# Nanobody mutations against TsaB

The target was TsaB, the dimerization subunit type 1 of the tRNA (adenosine(37)-N6)-threonylcarbamoyltransferase complex, from Candidatus Woesebacteria.

Target sequence: MKLYIDTSNSQNIKIILDEEVFETQSHKNSSQFLLSFIDESLKKKKKKIRDIKSIEVNVGPGSFTGLRVGVSVANILGYELNIPVNGVDIKTKKYLNIKYE

Starting nanobody, numbered sequentially along the chain: QVQLVESGGGLVQAGDSLRLSCAASGRTDSSAFMGWFRQALGKEREFVAVIPMGFSKTYYTDSVKGRFTISRDNAKNTVYLQMNSLKPEDTAVYYCARAERYSGRLSDMYGTADYWGQGTQVTVSS

Folding the sequences together gives this model.
């Protein structure tokens, strides 16, 4: 399964699991909230975090605060699951940086 | 307020190629979806292709996979549909669409767009 993360809008969280979109508005844009939302969305598909085999994350342009949350979570998951993020093997290469605007 | 302007339609023969363009103006959200829909005479509007802005991910209806390619040029705020190996069944008015928000399967993204272009006619003769 591929996970897509887009937090480029500071009031909105969008994730895509294969071909299904999960989106919610959030006044609190935090890594804890994003991780909880990913977990809830996986449960709705009857999947587990270990079923994620790659991650793509929106690195910008967009809200600095929002992008930081999405990229941070993507890097953490890429490292813990030993999977590529935006085509980059996190354990053998530098972490992704956000594109500020 | 977003405005979408399509171009690139026309009359072609089966096997030909066309490239549709959709230029967006106004305020745009980088987390939106842009896509193409088509409506043949007497039929319901149907999904063709979608690209979530900010990702490399693209989705296509089965009948166009391998023949059509959706892409974007962020500098020009433009989305493209490259249509190769055109068939008479591809004859339709092609609409550009933009959705700011969506939840559900991308294949079910019918009629939920916030903004639509006026459409461009594509006619494929055999």

Nothing was measured in the lab; all structures and effects on binding were computed.

Mutant 1. D29L/S31H/Y59H changed the binder's CDR1 and CDR2. Asp29 had hydrogen-bonded to target Asn9, Ser31 had made a backbone hydrogen bond with target Lys14, and Tyr59 had rested on target Glu19. Affinity was predicted to decrease, so the starting nanobody remained the best design so far. The mutant could not be placed reliably on the target. Leucine cannot replace aspartate's hydrogen bond, and histidine may have crowded position 31.

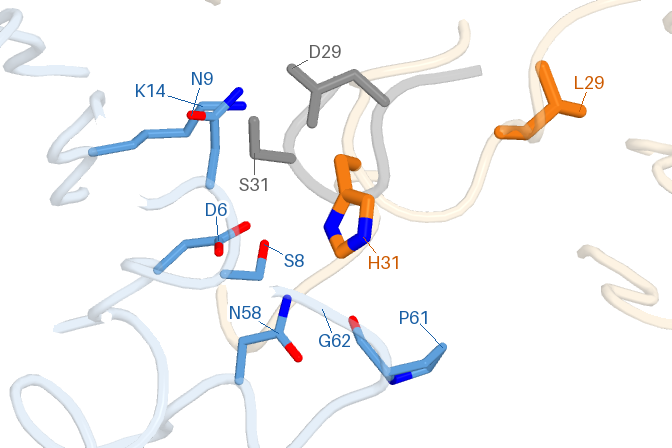
S31H and D29L overlaid on the earlier pose near target Ser8, Asn9 and Lys14, with old side chains gray, new ones orange and target residues blue. Throughout, dashed lines are the polar contacts of just the one model drawn; a bond that most other predictions lack is treated as absent in the text.

Mutant 2. G54R/F55W/R101W enlarged two neighbors in CDR2 and put an aromatic ring in CDR3. Gly54 had grazed target Asn58, while Phe55 had packed against target Tyr4, Ile5, Asp6, Val57 and Asn58. Arg101 had hydrogen-bonded to target Asn12 and lain along Glu23 and Gln25. The computed call was that binding was down, and the mutations were dropped. No dependable pose emerged; tryptophan may have been too large for the phenylalanine's site.

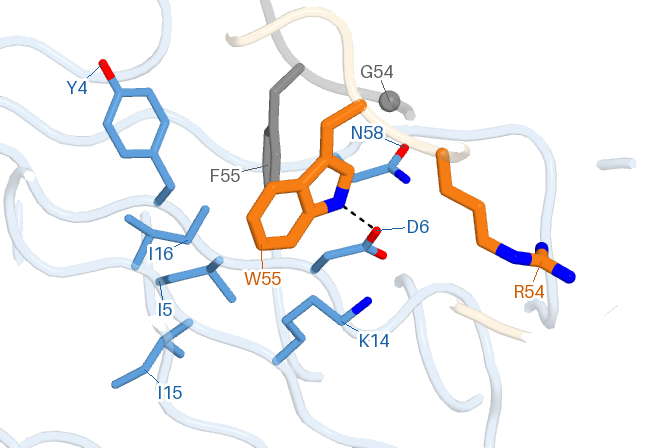
F55W and G54R beside target Tyr4, Asp6, Ile16 and Asn58.

Mutant 3. A32V/K57L/R101Y/L106N spanned all three CDRs. Ala32 had brushed target Lys14, Lys57 had leaned on target Tyr4, and Arg101 had bonded to target Asn12. Leu106 had paired its backbone with target Glu19 and covered Val21. Predicted affinity decreased relative to the starting design, which was retained. The binding mode became uncertain. Losing the charge near target Glu23 or the hydrophobic cover on Val21 could have contributed.

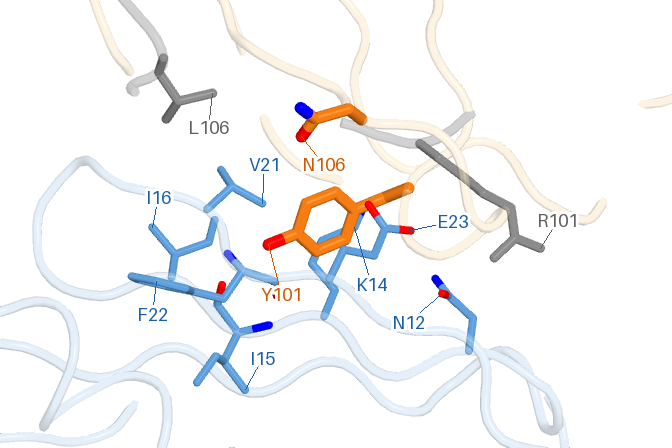
R101Y and L106N overlaid on the earlier pose near target Asn12, Val21 and Glu23.

Mutant 4. F55T/S103I replaced the CDR2 ring lying between target Tyr4 and Asn58, and a CDR3 serine that had hydrogen-bonded to the backbone of target Glu23. In the prediction, this binder underperformed the best design so far and was set aside. Its position on the target was unresolved. Threonine probably covered too little of the ring's site, and isoleucine had no hydroxyl to offer.

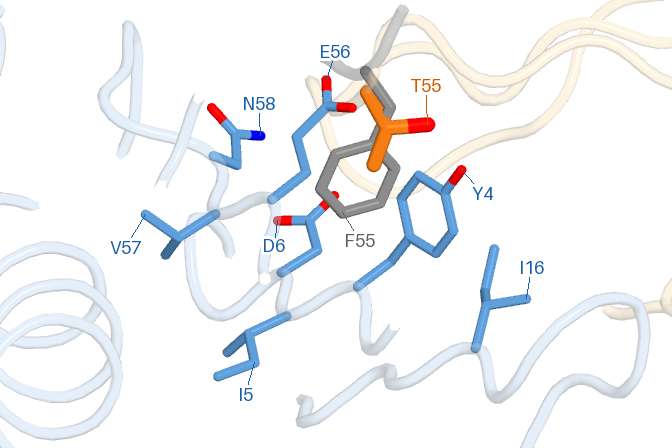
F55T overlaid on the earlier pose among target Tyr4, Asp6, Val57 and Asn58.

Mutant 5. K57L/E100D altered binder Lys57, which had packed against target Tyr4, and Glu100, at the fringe of target Glu23. The complex was expected to form more readily, and this became the best design so far. Leu57 touched both Tyr4 and Ile16 of the target, a hydrophobic patch that plausibly suited it better than lysine, while Asp100 only skimmed target Lys14. Binder Ser30 gained a hydrogen bond to target Asn58, but the Asp29 bond to target Asn9 and the Arg105 salt bridge to target Glu19 were lost. K57L had also been in mutant 3, suggesting that the other mutations caused that setback.

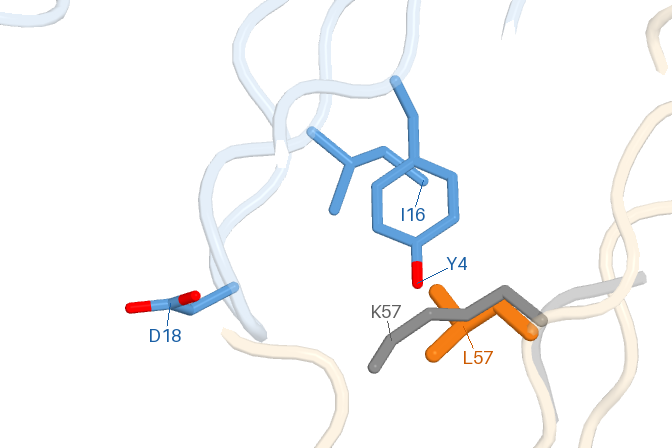
K57L beside target Tyr4, Ile16 and Asp18.

Mutant 6. F55L/G104F/L106M changed Phe55, whose contacts now included target Ile16 and Glu56, and two CDR3 residues. Gly104 and Leu106 had paired backbone to backbone with target Val21 and Glu19, respectively. Modelled affinity came out far behind the best design so far, which stood. No trustworthy complex was obtained. A bulky ring at position 104 may have obstructed the close approach that backbone pairing requires.

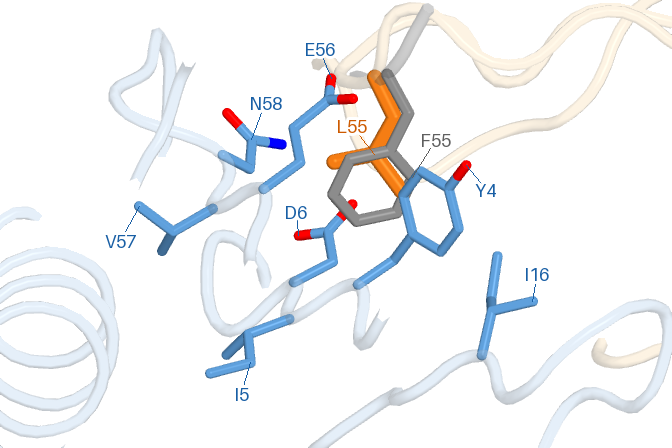
F55L among target Tyr4, Asp6, Ile16 and Asn58.

Mutant 7. S31T/F33V/S103R/L106Y altered CDR1 and CDR3. Ser31 had bonded to target Lys14, and Phe33 had packed against Lys14 and Val21. Ser103 had bonded to the backbone of target Glu23, and Leu106 had lain on target Glu19 and Val21. Affinity was predicted to decrease sharply, and none of these mutations was kept. The pose was unreliable, perhaps because both residues covering Val21 changed shape at once.

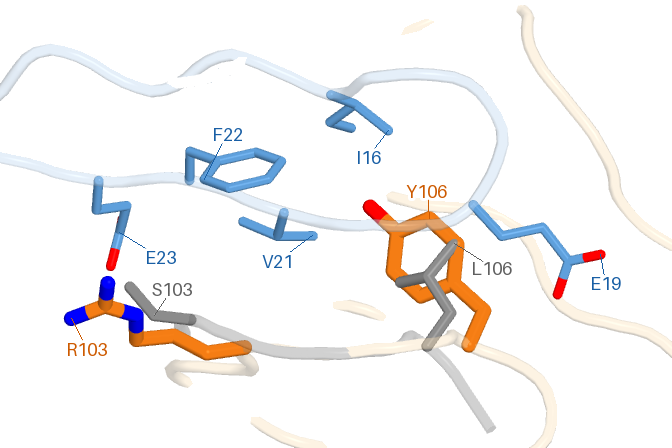
L106Y and S103R near target Glu19, Val21 and Glu23.

Mutant 8. S56T/Y102G added a methyl group in CDR2 and removed a ring from CDR3. Ser56 had hydrogen-bonded to target Glu56 through side chain and backbone; Tyr102 had packed on target Val21 and made a backbone bond to Glu23. This time the computed call was that binding was up, making this the best design so far. Thr56 kept serine's bonds and added packing against target Glu56, and Gly102 kept the backbone bond, so the ring seemed dispensable. Binder Tyr59 and Arg105 gained a hydrogen bond and a salt bridge, respectively, to target Glu19, and Asp100 made a backbone bond to target Lys14. Ser103 lost its bond to target Glu23.

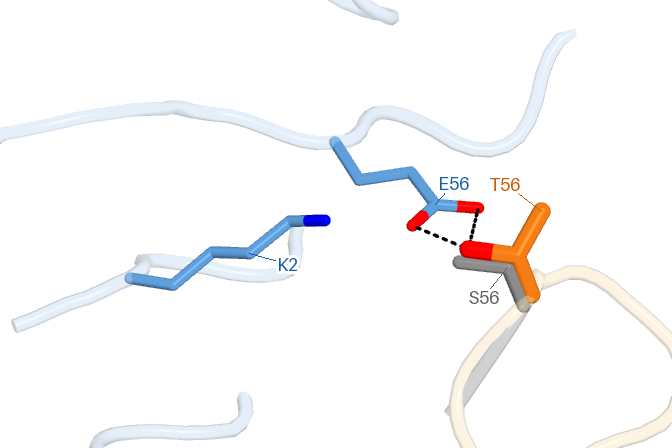
S56T beside target Lys2 and Glu56.

Mutant 9. G54A/M109F/G111D/T112Y changed Gly54, which had only skirted target Glu56 and Asn58, and three CDR3 residues without lasting target contact. Predicted affinity increased over the best design so far, and all four mutations were carried forward. Ala54 packed against target Asn58, although Ser30 lost a backbone bond to that residue and Tyr59 lost its bond to target Glu19. The CDR3 replacements stayed clear of the target. The added methyl may have filled a small gap, but an effect on loop shape was also possible.

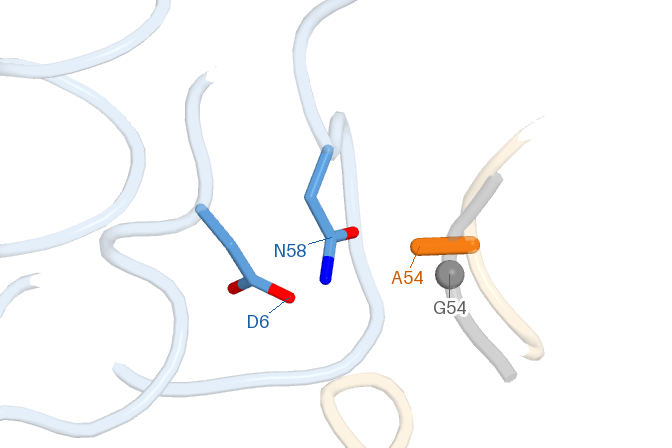
G54A beside target Asp6 and Asn58.

Mutant 10. S103I/A113V put branched side chains in CDR3, where Ser103 had rested on target Phe22 and Ala113 had made no stable contact. The binder appeared, by computation, to fall well short of the best design so far and was discarded. Ile103 packed against target Val21, and Val113 remained off the interface. Binder Leu106 lost its packing on Val21, Arg101 its salt bridge to target Glu23, and Asp100 its bond to target Lys14. A new salt bridge from Arg105 to target Glu20 evidently did not compensate. Isoleucine may have pushed the loop out of place.

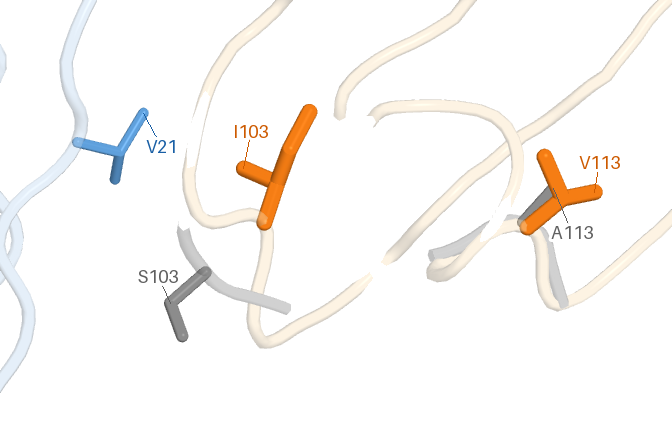
S103I and A113V near target Val21, with the old binder overlaid on the new pose.

Mutant 11. D29S/F33L/L57V shortened three binder side chains. Asp29 had been marginally in touch with target Ser8 and Asn9, Phe33 had packed on target Lys14, Ile16 and Val21, and Leu57 on target Tyr4 and Ile16. The complex was expected to form less readily, so mutant 9 stayed in place. Ser29 and Leu33 made no persistent contact, and Val57 reached only Tyr4. Both hydrophobic replacements thus left target Ile16, a likely cost. Binder Asp100 also lost its backbone bond, while Ser103 regained its bond to target Glu23.

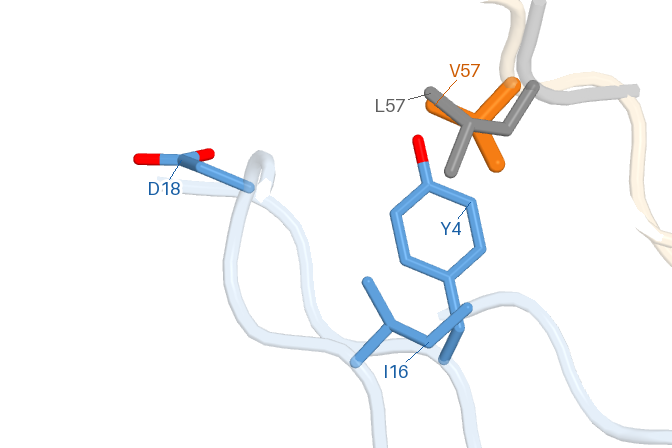
L57V beside target Tyr4, Ile16 and Asp18.

Mutant 12. S31R/F55Y/T56K/R101N changed Ser31, bonded to target Lys14, and Phe55, seated between target Tyr4 and Asn58. It also replaced Thr56, bonded to target Glu56, and Arg101, salt-bridged to target Glu23. Modelled affinity came out far behind the best design so far, and the mutant was dropped. No convincing pose was found. Arg31 might have been repelled by Lys14, and Asn101 could not form a salt bridge, but no single cause could be isolated.

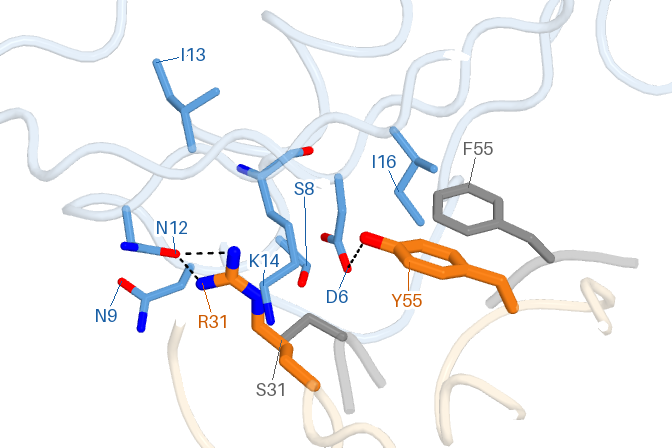
F55Y and S31R near target Asp6, Ser8, Lys14 and Ile16.

Mutant 13. A32S/M34I/P52A changed two CDR1 residues with no regular target contact and a CDR2 proline that had just reached target Ile16. Affinity was predicted to increase, and this became the best design so far. None of the new residues held a contact with the target. Binder Thr56 gained a hydrogen bond to target Lys2, Ser103 bonded to the backbone of target Glu23, and Phe33 left target Lys14. Direct contacts did not explain the gain; the loops may have settled differently.

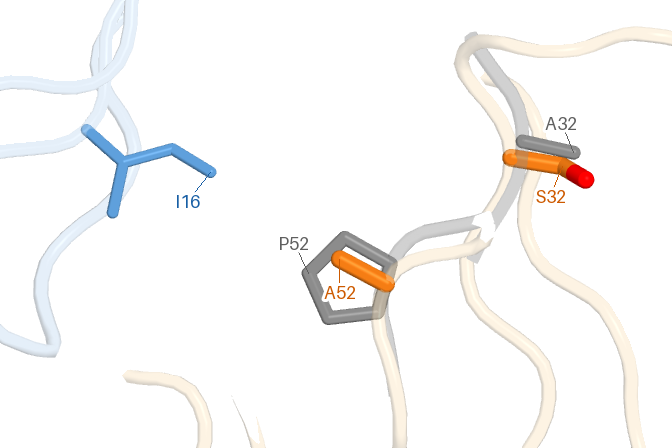
P52A and A32S, with target Ile16.

Mutant 14. F55T/L57I altered the two CDR2 residues that had shared target Tyr4 and Ile16. The computed call was that binding was far down, and neither mutation was kept. The mutant had no well-defined placement. As in mutant 4, threonine probably left much of the ring's site empty, so the effect of isoleucine could not be judged.

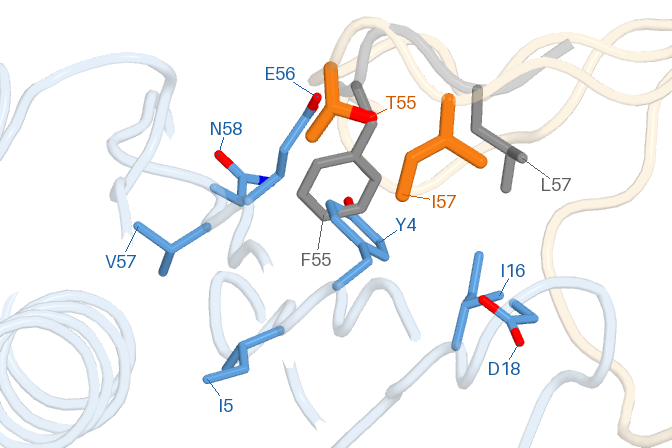
F55T and L57I near target Tyr4, Ile16, Glu56 and Asn58.

Mutant 15. F55L/Y59A/D100E changed Phe55 in its broad site, Tyr59 against target Glu19, and Asp100, backbone-bonded to target Lys14. Predicted affinity decreased greatly from the best design so far, which was retained. Leu55 kept target Tyr4, Glu56, Val57 and Asn58 but lost Ile5, Asp6 and Ile16. Ala59 hardly reached Glu19, while Glu100 preserved the backbone bond. Binder Ala54 lost its packing on target Asn58, and Thr56 its bond to target Lys2. Thinner CDR2 packing was the likeliest cause.

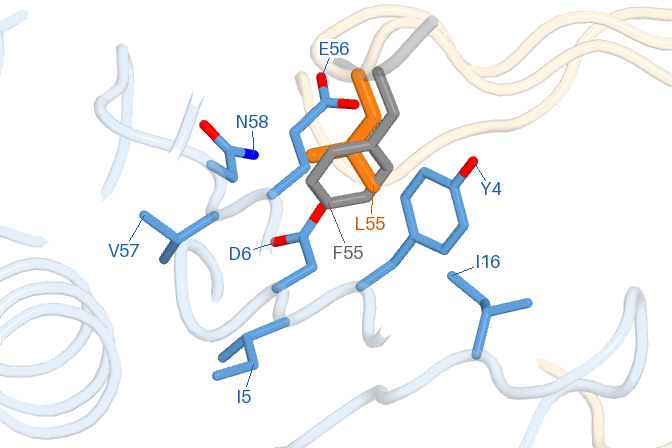
F55L within the site lined by target Tyr4, Ile5, Asp6, Ile16 and Asn58.

Mutant 16. S30H/L106G replaced CDR1 Ser30, hydrogen-bonded to target Asn58 and the backbone of Pro61, and CDR3 Leu106, paired with and packed against target Glu19. In the prediction, the binder underperformed the best design so far by a wide margin and was not pursued. Its docking was uncertain. Histidine may not have fitted serine's niche, and glycine could have loosened the paired backbone.

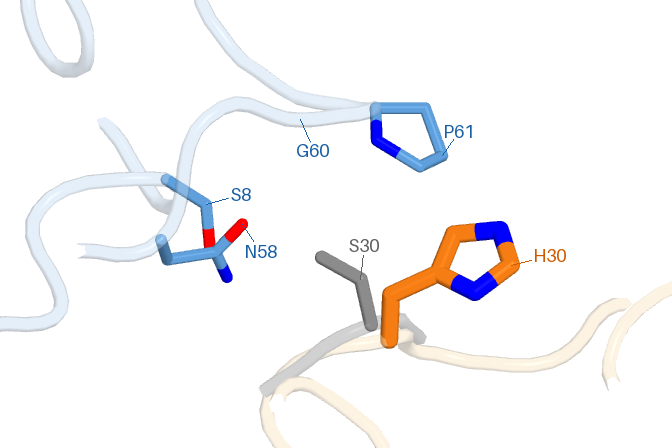
S30H overlaid on the earlier pose near target Ser8, Asn58 and Pro61.

Mutant 17. A54R/F55M/G104S changed Ala54 against target Asn58, the adjacent Phe55, and Gly104, backbone-paired with target Val21. The complex was expected to form much less readily, leaving mutant 13 ahead. No pose could be trusted. Arginine may have been too long for position 54, and flexible methionine a poor substitute for a flat ring.

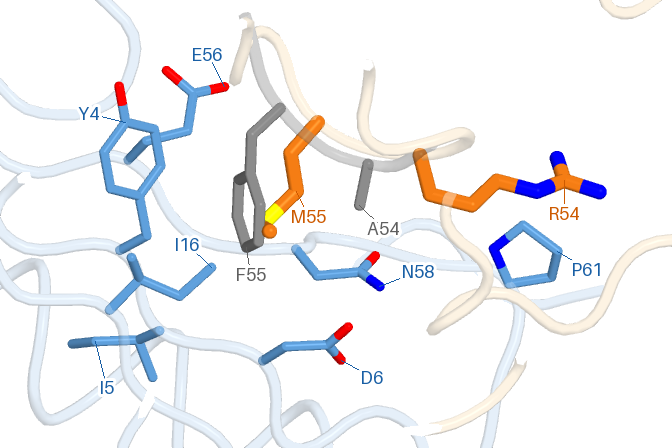
F55M and A54R near target Tyr4, Asp6, Asn58 and Pro61.

Mutant 18. S31G/A54M/F55G/R101S removed the side chains of Ser31, bonded to target Lys14, and Phe55, the broadest CDR2 contact. It also enlarged Ala54 beside target Asn58 and shortened Arg101, which had engaged target Asn12 and Glu23. Modelled affinity came out far behind the best design so far, and the mutations were abandoned. The arrangement of the complex was unclear. Losing both the ring and the salt bridge probably removed too much of the interface.

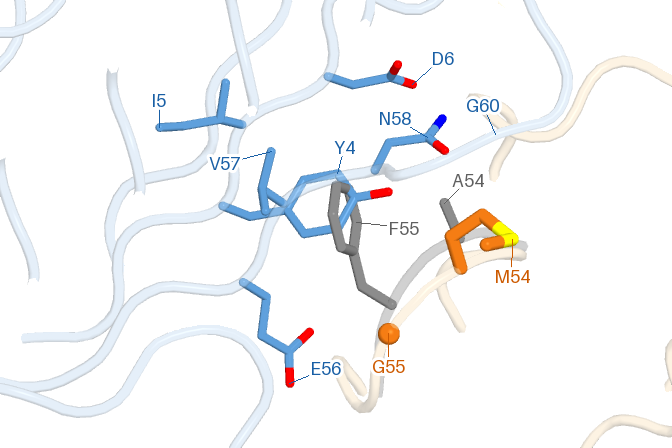
F55G and A54M near target Tyr4, Asp6, Val57 and Asn58.

Mutant 19. F33I/F55L made two aromatic binder residues aliphatic. Phe33 had packed on target Ile16 and Val21, and Phe55 had reached Ile16 from the other loop. Affinity was predicted to decrease steeply, so the best design so far was unchanged. Ile33 made only glancing contacts, and Leu55 again lost target Ile5, Asp6 and Ile16. Binder Ala54 and Thr56 lost their contacts with target Asn58 and Lys2, respectively, although Ser30 gained a bond to target Ser8. The smaller side chains apparently could not span the same surface.

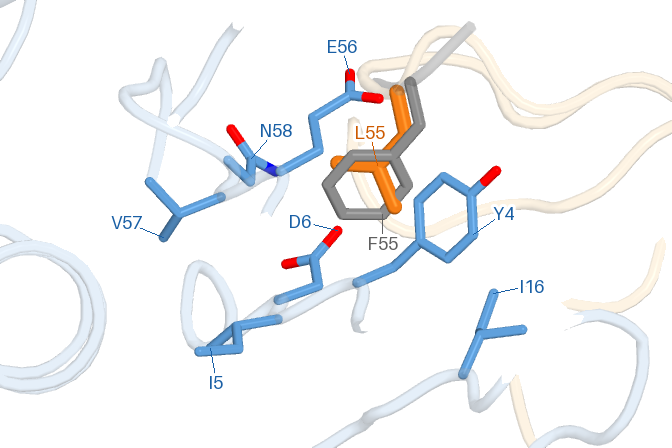
F55L amid target Tyr4, Ile16, Val57 and Asn58.

The best design overall was mutant 13, which combined K57L/E100D, S56T/Y102G, G54A/M109F/G111D/T112Y and A32S/M34I/P52A. It was predicted to bind far better than the starting nanobody, with a confidently modelled interface.

Final sequence: QVQLVESGGGLVQAGDSLRLSCAASGRTDSSSFIGWFRQALGKEREFVAVIAMAFTLTYYTDSVKGRFTISRDNAKNTVYLQMNSLKPEDTAVYYCARADRGSGRLSDFYDYADYWGQGTQVTVSS

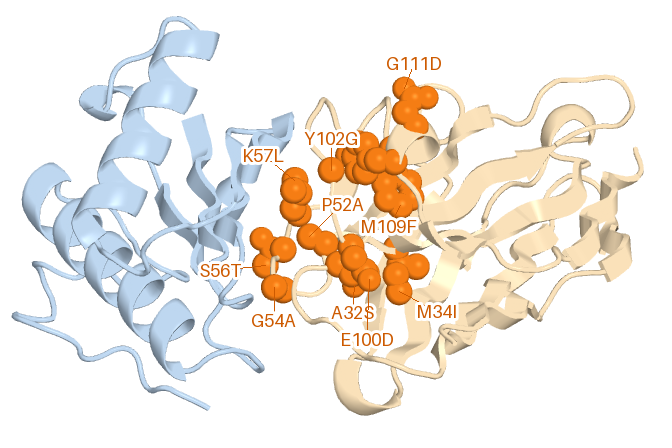
The whole final complex, with the target pale blue, the binder pale orange and the side chains that differ from the start as orange spheres.

The predictions favored hydrophobic cover over the target's strand residues Tyr4, Ile16 and Val21, supplied by binder Phe55, Leu57 and Phe33. Every mutant that replaced either phenylalanine fared worse, though always with other mutations present. Around these, the predictions favored small side chains: alanine at binder position 54 against target Asn58, threonine at 56 bonding to target Lys2 and Glu56, and serines at 30 and 31 toward target Asn58, Pro61 and Lys14.

Along the target strand from Glu19 to Glu23, the predictions favored a CDR3 that bonded largely through its backbone, with Gly102, Ser103, Gly104 and Leu106, and with Arg101 supplying a positive charge opposite target Glu23. They disfavored designs that put bulk at binder positions 30, 31, 54, 103 or 104, shrank the hydrophobic side chains over target Ile16, or gave up Arg101 or Leu106.